Side-chain swaps in a minibinder against a bacterial acyl-CoA thioesterase

The target is an acyl-CoA thioesterase from a Chloroflexota bacterium.

Target sequence: MAGQVDPTLFNPELFFHQINLVVRFGDLDALGHVNHTKYLTYMEQGRISYARDILGWEGDLKAIGMILASATVDYLLPLGFGDKFAVMTRCTRLGNKSFDMAYLIQRSDTSPQIEIAATGVTRLVAYAYQQDQTIAIPTAWRERIQAFEPGLKQGA

Starting binder, 82 residues: SAEYERLRRRYEDAKRRLEEAKRRGEGTKEQRAELAQTLLQLQNVLKNGEKDYEGEPLGQFDPAKARALVEKAEALLEEIAQ

Predicted complex (target, then binder):
Amino acid sequence: MAGQVDPTLFNPELFFHQINLVVRFGDLDALGHVNHTKYLTYMEQGRISYARDILGWEGDLKAIGMILASATVDYLLPLGFGDKFAVMTRCTRLGNKSFDMAYLIQRSDTSPQIEIAATGVTRLVAYAYQQDQTIAIPTAWRERIQAFEPGLKQGA
Amino acid sequence: SAEYERLRRRYEDAKRRLEEAKRRGEGTKEQRAELAQTLLQLQNVLKNGEKDYEGEPLGQFDPAKARALVEKAEALLEEIAQ
């Protein structure tokens, strides 16, 4: 079942946002591999960075943000202590209140070729923290995502 | 790196030329929008080559992707000038 992800969804040429991380000792399980739950944390770091860079989100949890409705991760290659990797993040779908993001986790320090360690998809819902409720995606977020992401369809 | 700095300068030049094209009404609206999108993507790719307060890169810069985006931006500017 390896490689069952949509290759058009995870084509590296479609990703223009990334962060770069290094596996830390505390990320490891007893077998010396990155704990599978830590991949969700890496995706979150990429998503938060995307929100700051693309959406202009300032980290103010008293305003508007997003909540995670679902996450899927496919694990392709293990990461180990000291590995350097990138989390590449893009928006693939804009709904009324929800949107989907796709993730590539690439090992970046192993020559000669790009190695995809994991792929992921999250569904997120725009959320007004002070009102404790879901909201429509703010117009400014929608416009910024559409300006950044090529060919993004509304409501697809 | 010297390549990063050259690509950064070309990015800034293309950004200035887009603003001039907007002011003069040059090119189609679609051409200017595609150029604007290309420059936003390039800005984010170049961000990974910026340095922290200790002189270390903030991320791992992808020069091939940056070169492709710069070349696309310059090609779009040539189309707009026609």

All structures here are computed, and every verdict on binding is a prediction drawn from a modelled interface rather than a measurement.

1. With binder leucine 40 to tryptophan, glutamine 41 to tryptophan, glycine 59 to histidine and glutamine 60 to glycine, predicted binding comes out far weaker than for the starting baseline. No reliable pose emerges. In the baseline's second helix, Leu40 rests on target Ala147, while Gln41 lies against target Phe16 and Phe148 and hydrogen-bonds to the Phe148 backbone. Two bulky rings may crowd this site, though the loop swaps could also contribute.

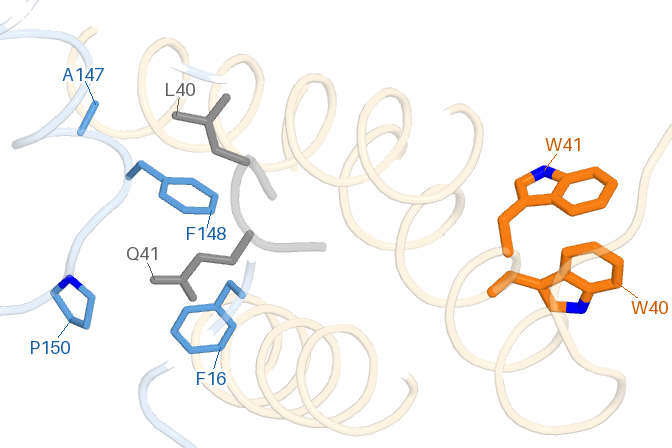
Leucine 40 and glutamine 41 to tryptophan, overlaid on the baseline pose near target Phe16, Ala147 and Phe148, with old side chains gray, new ones orange and target residues blue. These views use one predicted model apiece and draw its polar contacts as dashes; the text follows the consensus of the predictions, so the two can differ.

2. If glutamine 41 to glutamate, asparagine 44 to tyrosine, glycine 59 to alanine and leucine 69 to glutamate are introduced into the binder, binding is expected to weaken greatly. The model cannot place this design with confidence. Binder Gln41 and Leu69 both lie against target Phe16, and Asn44 against Phe148. Two carboxylates plausibly suit this aromatic surface poorly, but no swap is isolated.

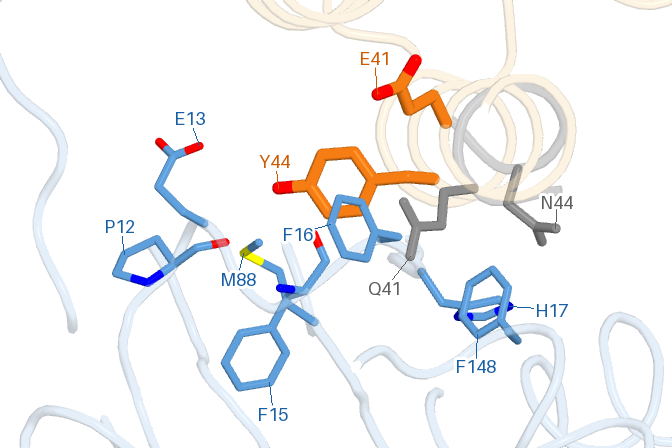
Asparagine 44 to tyrosine and glutamine 41 to glutamate, overlaid on the baseline pose near target Phe16, His17 and Phe148.

3. Predicted affinity for binder valine 45 to serine with lysine 47 to arginine is severely compromised. Both sit in the second helix, where Val45 grazes target Phe16 and Lys47 forms a salt bridge with target Asp53. Arginine keeps the charge, so these contacts do not readily explain why no dependable pose remains.

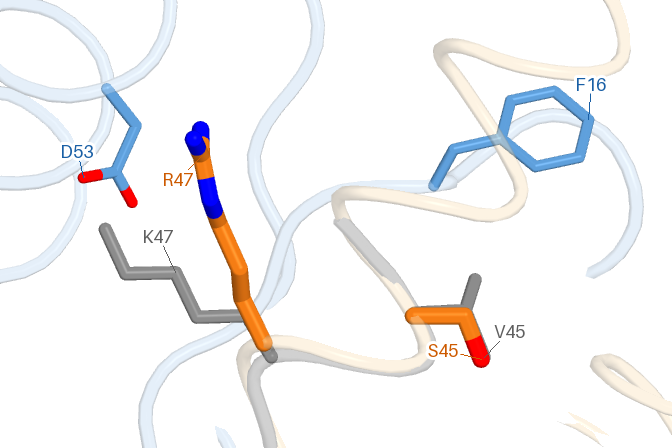
Lysine 47 to arginine and valine 45 to serine, overlaid on the baseline pose beside target Asp53 and Phe16.

4. With binder aspartate 62 to alanine, predicted binding comes out stronger than for the baseline. Neither side chain at this loop position holds a steady contact with the target, so the contacts offer no explanation. Removing the charge may alter how the loop settles. This design becomes the baseline.

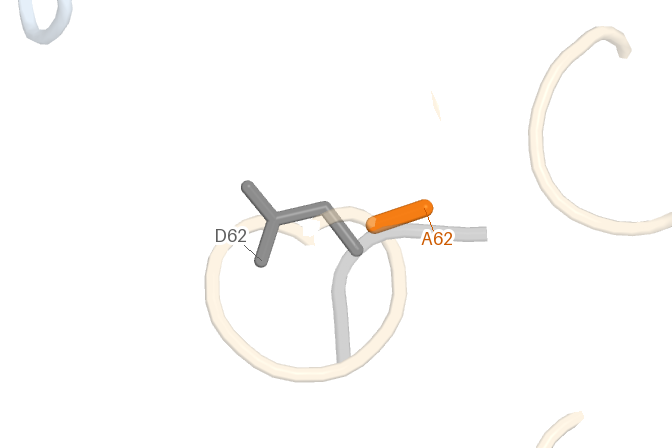
Aspartate 62 to alanine, with no target residue near enough to draw.

5. If the binder takes glutamine 37 to methionine, tyrosine 53 to valine, phenylalanine 61 to valine and leucine 69 to arginine, binding is predicted to weaken sharply. No credible pose results. Binder Gln37 hydrogen-bonds to the backbone of target Gln146, Ala147 and Glu149, which methionine cannot reproduce. The design also puts a charge beside target Phe16 and removes two loop rings, so the cause stays uncertain.

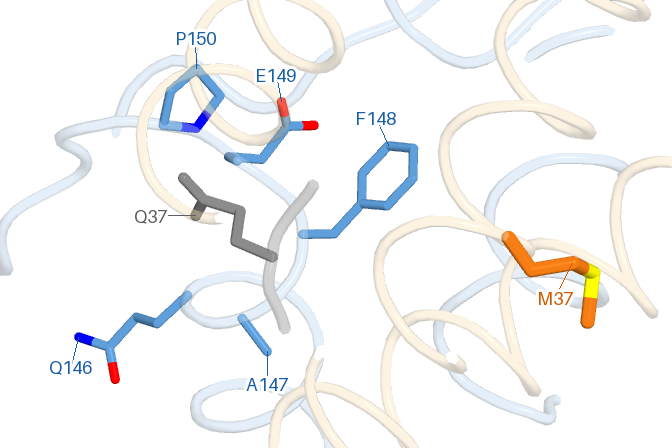
Glutamine 37 to methionine, overlaid on the baseline pose beside target Gln146 through Pro150.

6. Computed affinity for binder glutamine 41 to tyrosine is heavily compromised. This swap alone leaves the model without a trustworthy pose. An aromatic ring might seem suited to target Phe16 and Phe148, but it probably cannot match both the fit of the slender glutamine and its hydrogen bond to the Phe148 backbone.

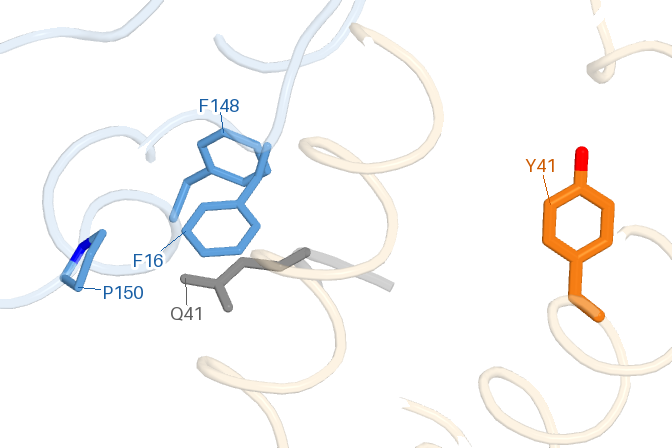
Glutamine 41 to tyrosine, overlaid on the baseline pose near target Phe16, Phe148 and Pro150.

7. With binder tyrosine 4 to tryptophan, asparagine 44 to phenylalanine, glutamate 56 to histidine and glutamine 60 to phenylalanine, modelled binding comes out stronger. Binder Phe44 keeps the asparagine's contacts with target His17 and Phe148 and also reaches Asp53 and Ile54. In the loop, Phe60 meets target Phe85 and Ser108, whereas the baseline's glutamine has no lasting contact. Binder positions 4 and 56 make no steady contact before or after. Added nonpolar packing is the likely reason, though the credit is shared, and all four swaps enter the baseline.

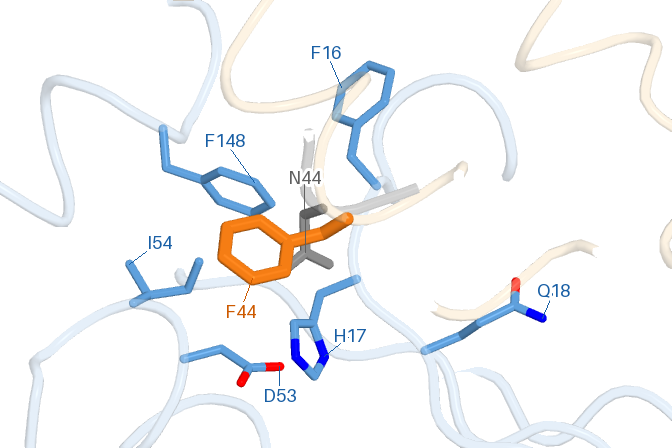
Asparagine 44 to phenylalanine among target His17, Asp53, Ile54 and Phe148.

8. If glutamine 41 to leucine is introduced into the binder, binding is expected to fall steeply. The complex has no well-defined pose. Leucine is close to glutamine in size and could in principle pack against target Phe16 and Phe148, but it lacks the amide. The hydrogen bond to the target backbone therefore seems to matter, beyond any question of bulk.

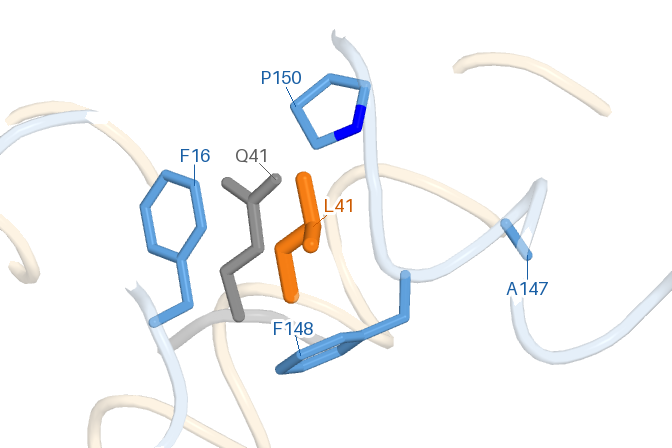
Glutamine 41 to leucine near target Phe16, Ala147 and Phe148.

9. Predicted affinity for binder phenylalanine 44 to glycine with leucine 58 to methionine is compromised. Gly44 merely brushes the target where the ring lay against His17, Asp53, Ile54 and Phe148, and Met58 loses a marginal contact with target Ser108. Binder Gln37 and Leu40 also slip off target Phe148. New hydrogen bonds from binder Val45 and Asn48 apparently do not make up for the lost packing, and glycine may also loosen the helix.

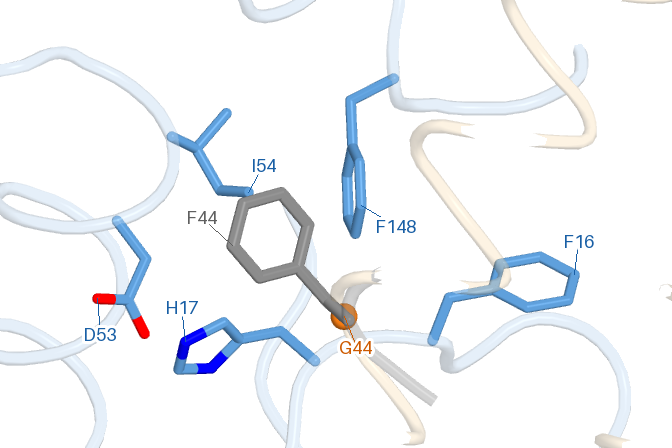
Phenylalanine 44 to glycine beside target His17, Asp53, Ile54 and Phe148.

10. With binder lysine 47 to asparagine and phenylalanine 60 to tyrosine, predicted binding comes out weaker than for the baseline. Lys47 only skims target Asp53 in this baseline, and the shorter, neutral asparagine loses even that. Tyr60 keeps target Ser108 but loses Phe85. Either the missing charge or the added hydroxyl could be responsible.

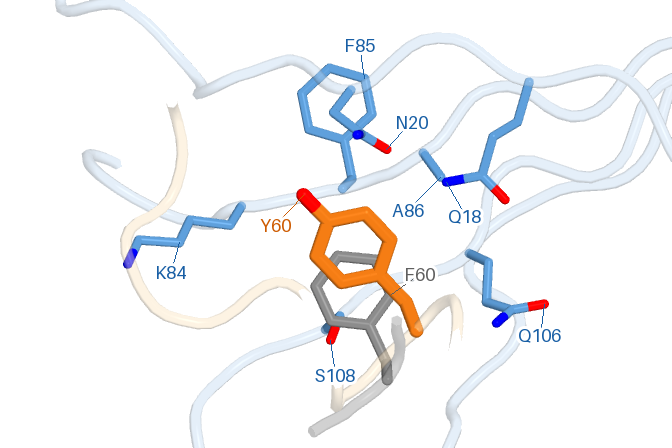
Phenylalanine 60 to tyrosine near target Lys84, Phe85 and Ser108.

11. If binder tyrosine 53 to aspartate is introduced, binding is predicted to weaken markedly. Neither residue touches the target steadily, yet contacts shift elsewhere. Binder Phe60 moves from target Ser108 to Met88 and Gln106, Phe61 reaches target Phe16, and Gln37 stops packing against target Ala147 and Phe148. The tyrosine may support the loop's shape and thereby the seating of the whole binder.

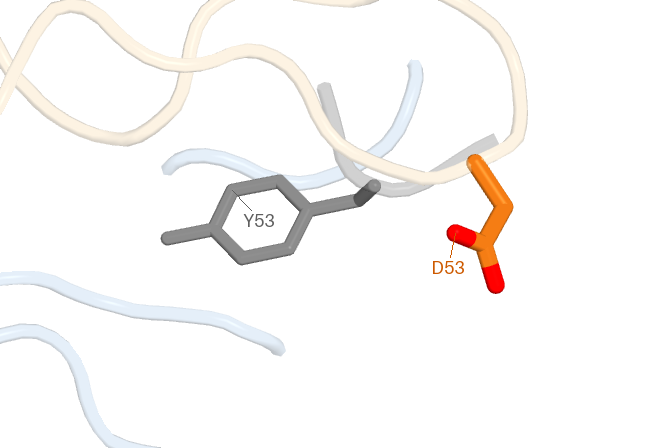
Tyrosine 53 to aspartate, with the old binder overlaid on the new pose and no target residue near enough to draw.

12. Computed affinity for binder leucine 40 to valine is badly compromised. Leucine spans target Ala147 and Phe148, whereas valine reaches only Phe148. Binder Gln37 also loses its packing on both, and Phe60 leaves target Ser108. The shorter side chain, which is also less suited to a helix, probably underfills this site and unsettles its neighbours.

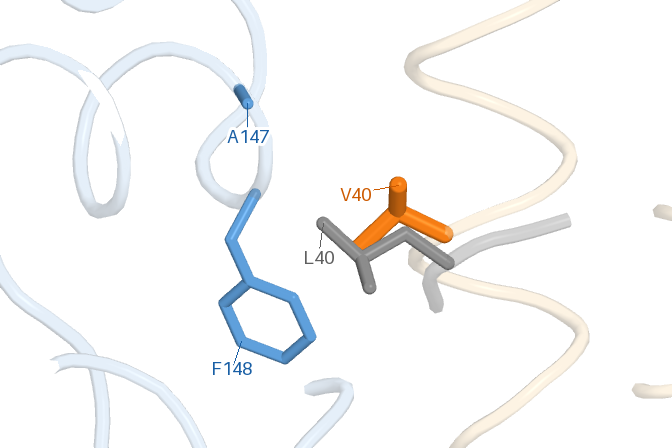
Leucine 40 to valine beside target Ala147 and Phe148.

13. With binder leucine 40 to valine and glutamine 41 to methionine, predicted binding comes out far weaker. Valine alone still allows a pose, but the pair gives no reliable one. Methionine is long and flexible enough to lie along target Phe16 and Phe148, so the further disruption again suggests a need for glutamine's hydrogen bond.

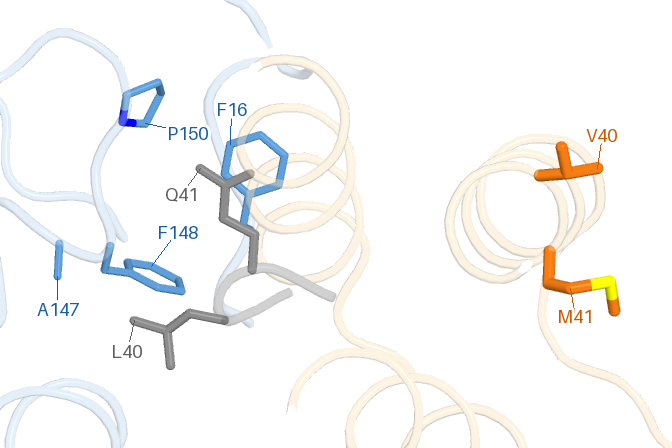
Glutamine 41 to methionine and leucine 40 to valine, overlaid on the baseline pose near target Phe16, Ala147 and Phe148.

14. If tyrosine 53 to glutamine and lysine 65 to proline are introduced into the binder, binding is expected to weaken greatly. The model finds no convincing placement. In the third helix, binder Lys65 lies along target Phe16 and hydrogen-bonds to the backbone of Pro12 and Phe15. Proline cannot donate those bonds and may distort the helix, although losing the loop tyrosine could be costly in itself.

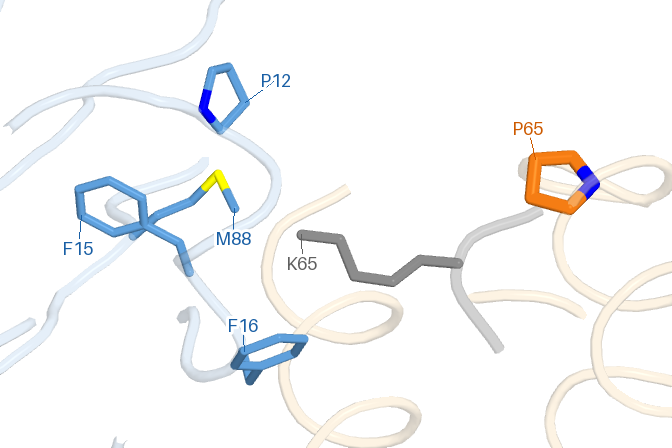
Lysine 65 to proline, overlaid on the baseline pose near target Pro12, Phe15 and Phe16.

15. Predicted affinity for binder glutamine 41 to serine with phenylalanine 60 to threonine is severely compromised. The pose becomes uncertain. Serine can form hydrogen bonds but is probably too short to reach the target's Phe148 backbone, and threonine offers little of the ring surface that meets target Phe85 and Ser108. The two effects cannot be separated.

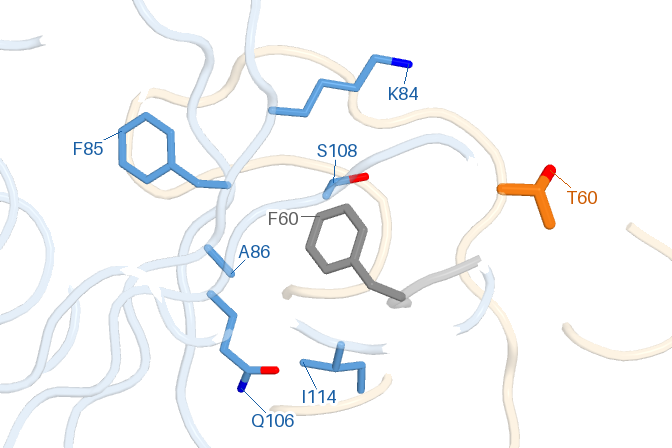
Phenylalanine 60 to threonine, overlaid on the baseline pose near target Lys84, Phe85 and Ser108.

16. With binder leucine 58 to valine and valine 70 to alanine, modelled binding comes out stronger than for the baseline. Loop position 58 trades a faint contact with target Ser108 for one with Asn20, and position 70, in the third helix, has no steady contact either way. The backbones of binder Gly49 and Lys51 now hydrogen-bond to target Asn20, and Asn48 bonds to target Asp53, while Phe44 and Asn48 give up packing on target His17 and Gln18, respectively. The benefit seems indirect, perhaps from a reseated loop. Both swaps are carried forward.

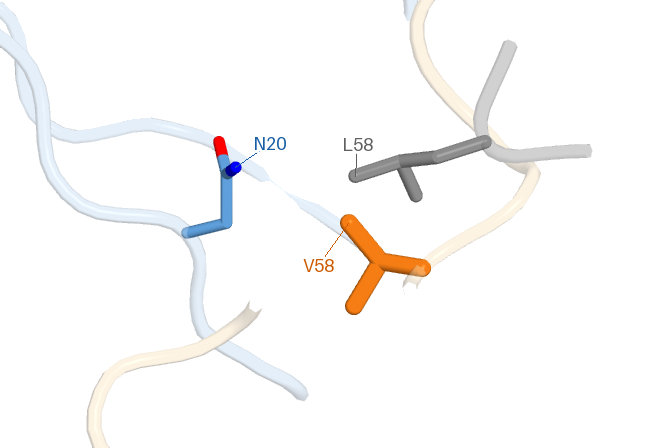
Leucine 58 to valine near target Asn20, with the old binder overlaid on the new pose.

17. If the binder takes valine 45 to proline, glutamate 54 to lysine, phenylalanine 60 to methionine and phenylalanine 61 to tryptophan, binding is predicted to weaken sharply. Pro45 only grazes target Phe16, on which valine rests, and Lys54 loses a faint contact with target Arg24. Met60 and Trp61 keep much of their packing, but both leave target Asn20. The hydrogen bonds from binder Gly49 to target Asn20 and from Asn48 to target Asp53 also disappear, despite some new contacts elsewhere. A helix strained by proline or a displaced loop could each account for this.

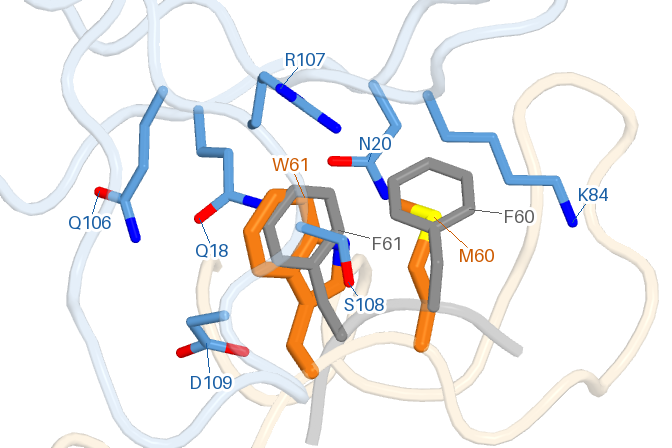
Phenylalanine 61 to tryptophan and phenylalanine 60 to methionine near target Asn20, Lys84 and Gln106 through Asp109.

Design 16 is the best overall, with a confidently modelled interface and predicted binding far stronger than at the start. It combines the swaps of designs 4, 7 and 16.

Final binder sequence: SAEWERLRRRYEDAKRRLEEAKRRGEGTKEQRAELAQTLLQLQFVLKNGEKDYEGHPVGFFAPAKARALAEKAEALLEEIAQ

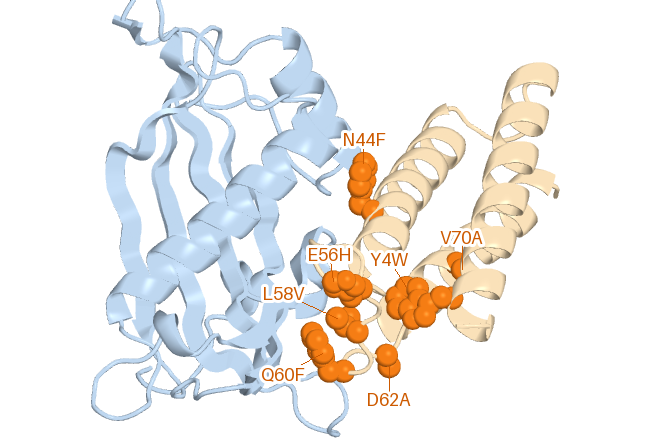
The final complex, with the target pale blue, the binder pale orange and side chains that differ from the start as orange spheres.

The predictions favor a binder that covers target Phe16, Ala147 and Phe148 while hydrogen-bonding to the nearby backbone. On the binder's second helix, this means glutamine at 41, leucine at 40 and probably phenylalanine at 44, which also reaches target Ile54. Binder Gln37 and Lys65 supply further bonds to the target backbone, Val45 and Leu69 add nonpolar cover for Phe16, and Lys47 and Asn48 pair with target Asp53, although none of these is tested alone. In the binder's loop, the models favor Tyr53, alanine over aspartate at 62, and phenylalanines at 60 and 61, which together cover target Asn20, Lys84 to Ala86 and Arg107 to Asp109.

The clearest things to avoid in the binder are replacing Gln41, shortening Leu40 and putting aspartate at 53. On the less direct evidence of combined swaps, the predictions also disfavor charges at 69, glycine at 44 and proline in the contacting helices.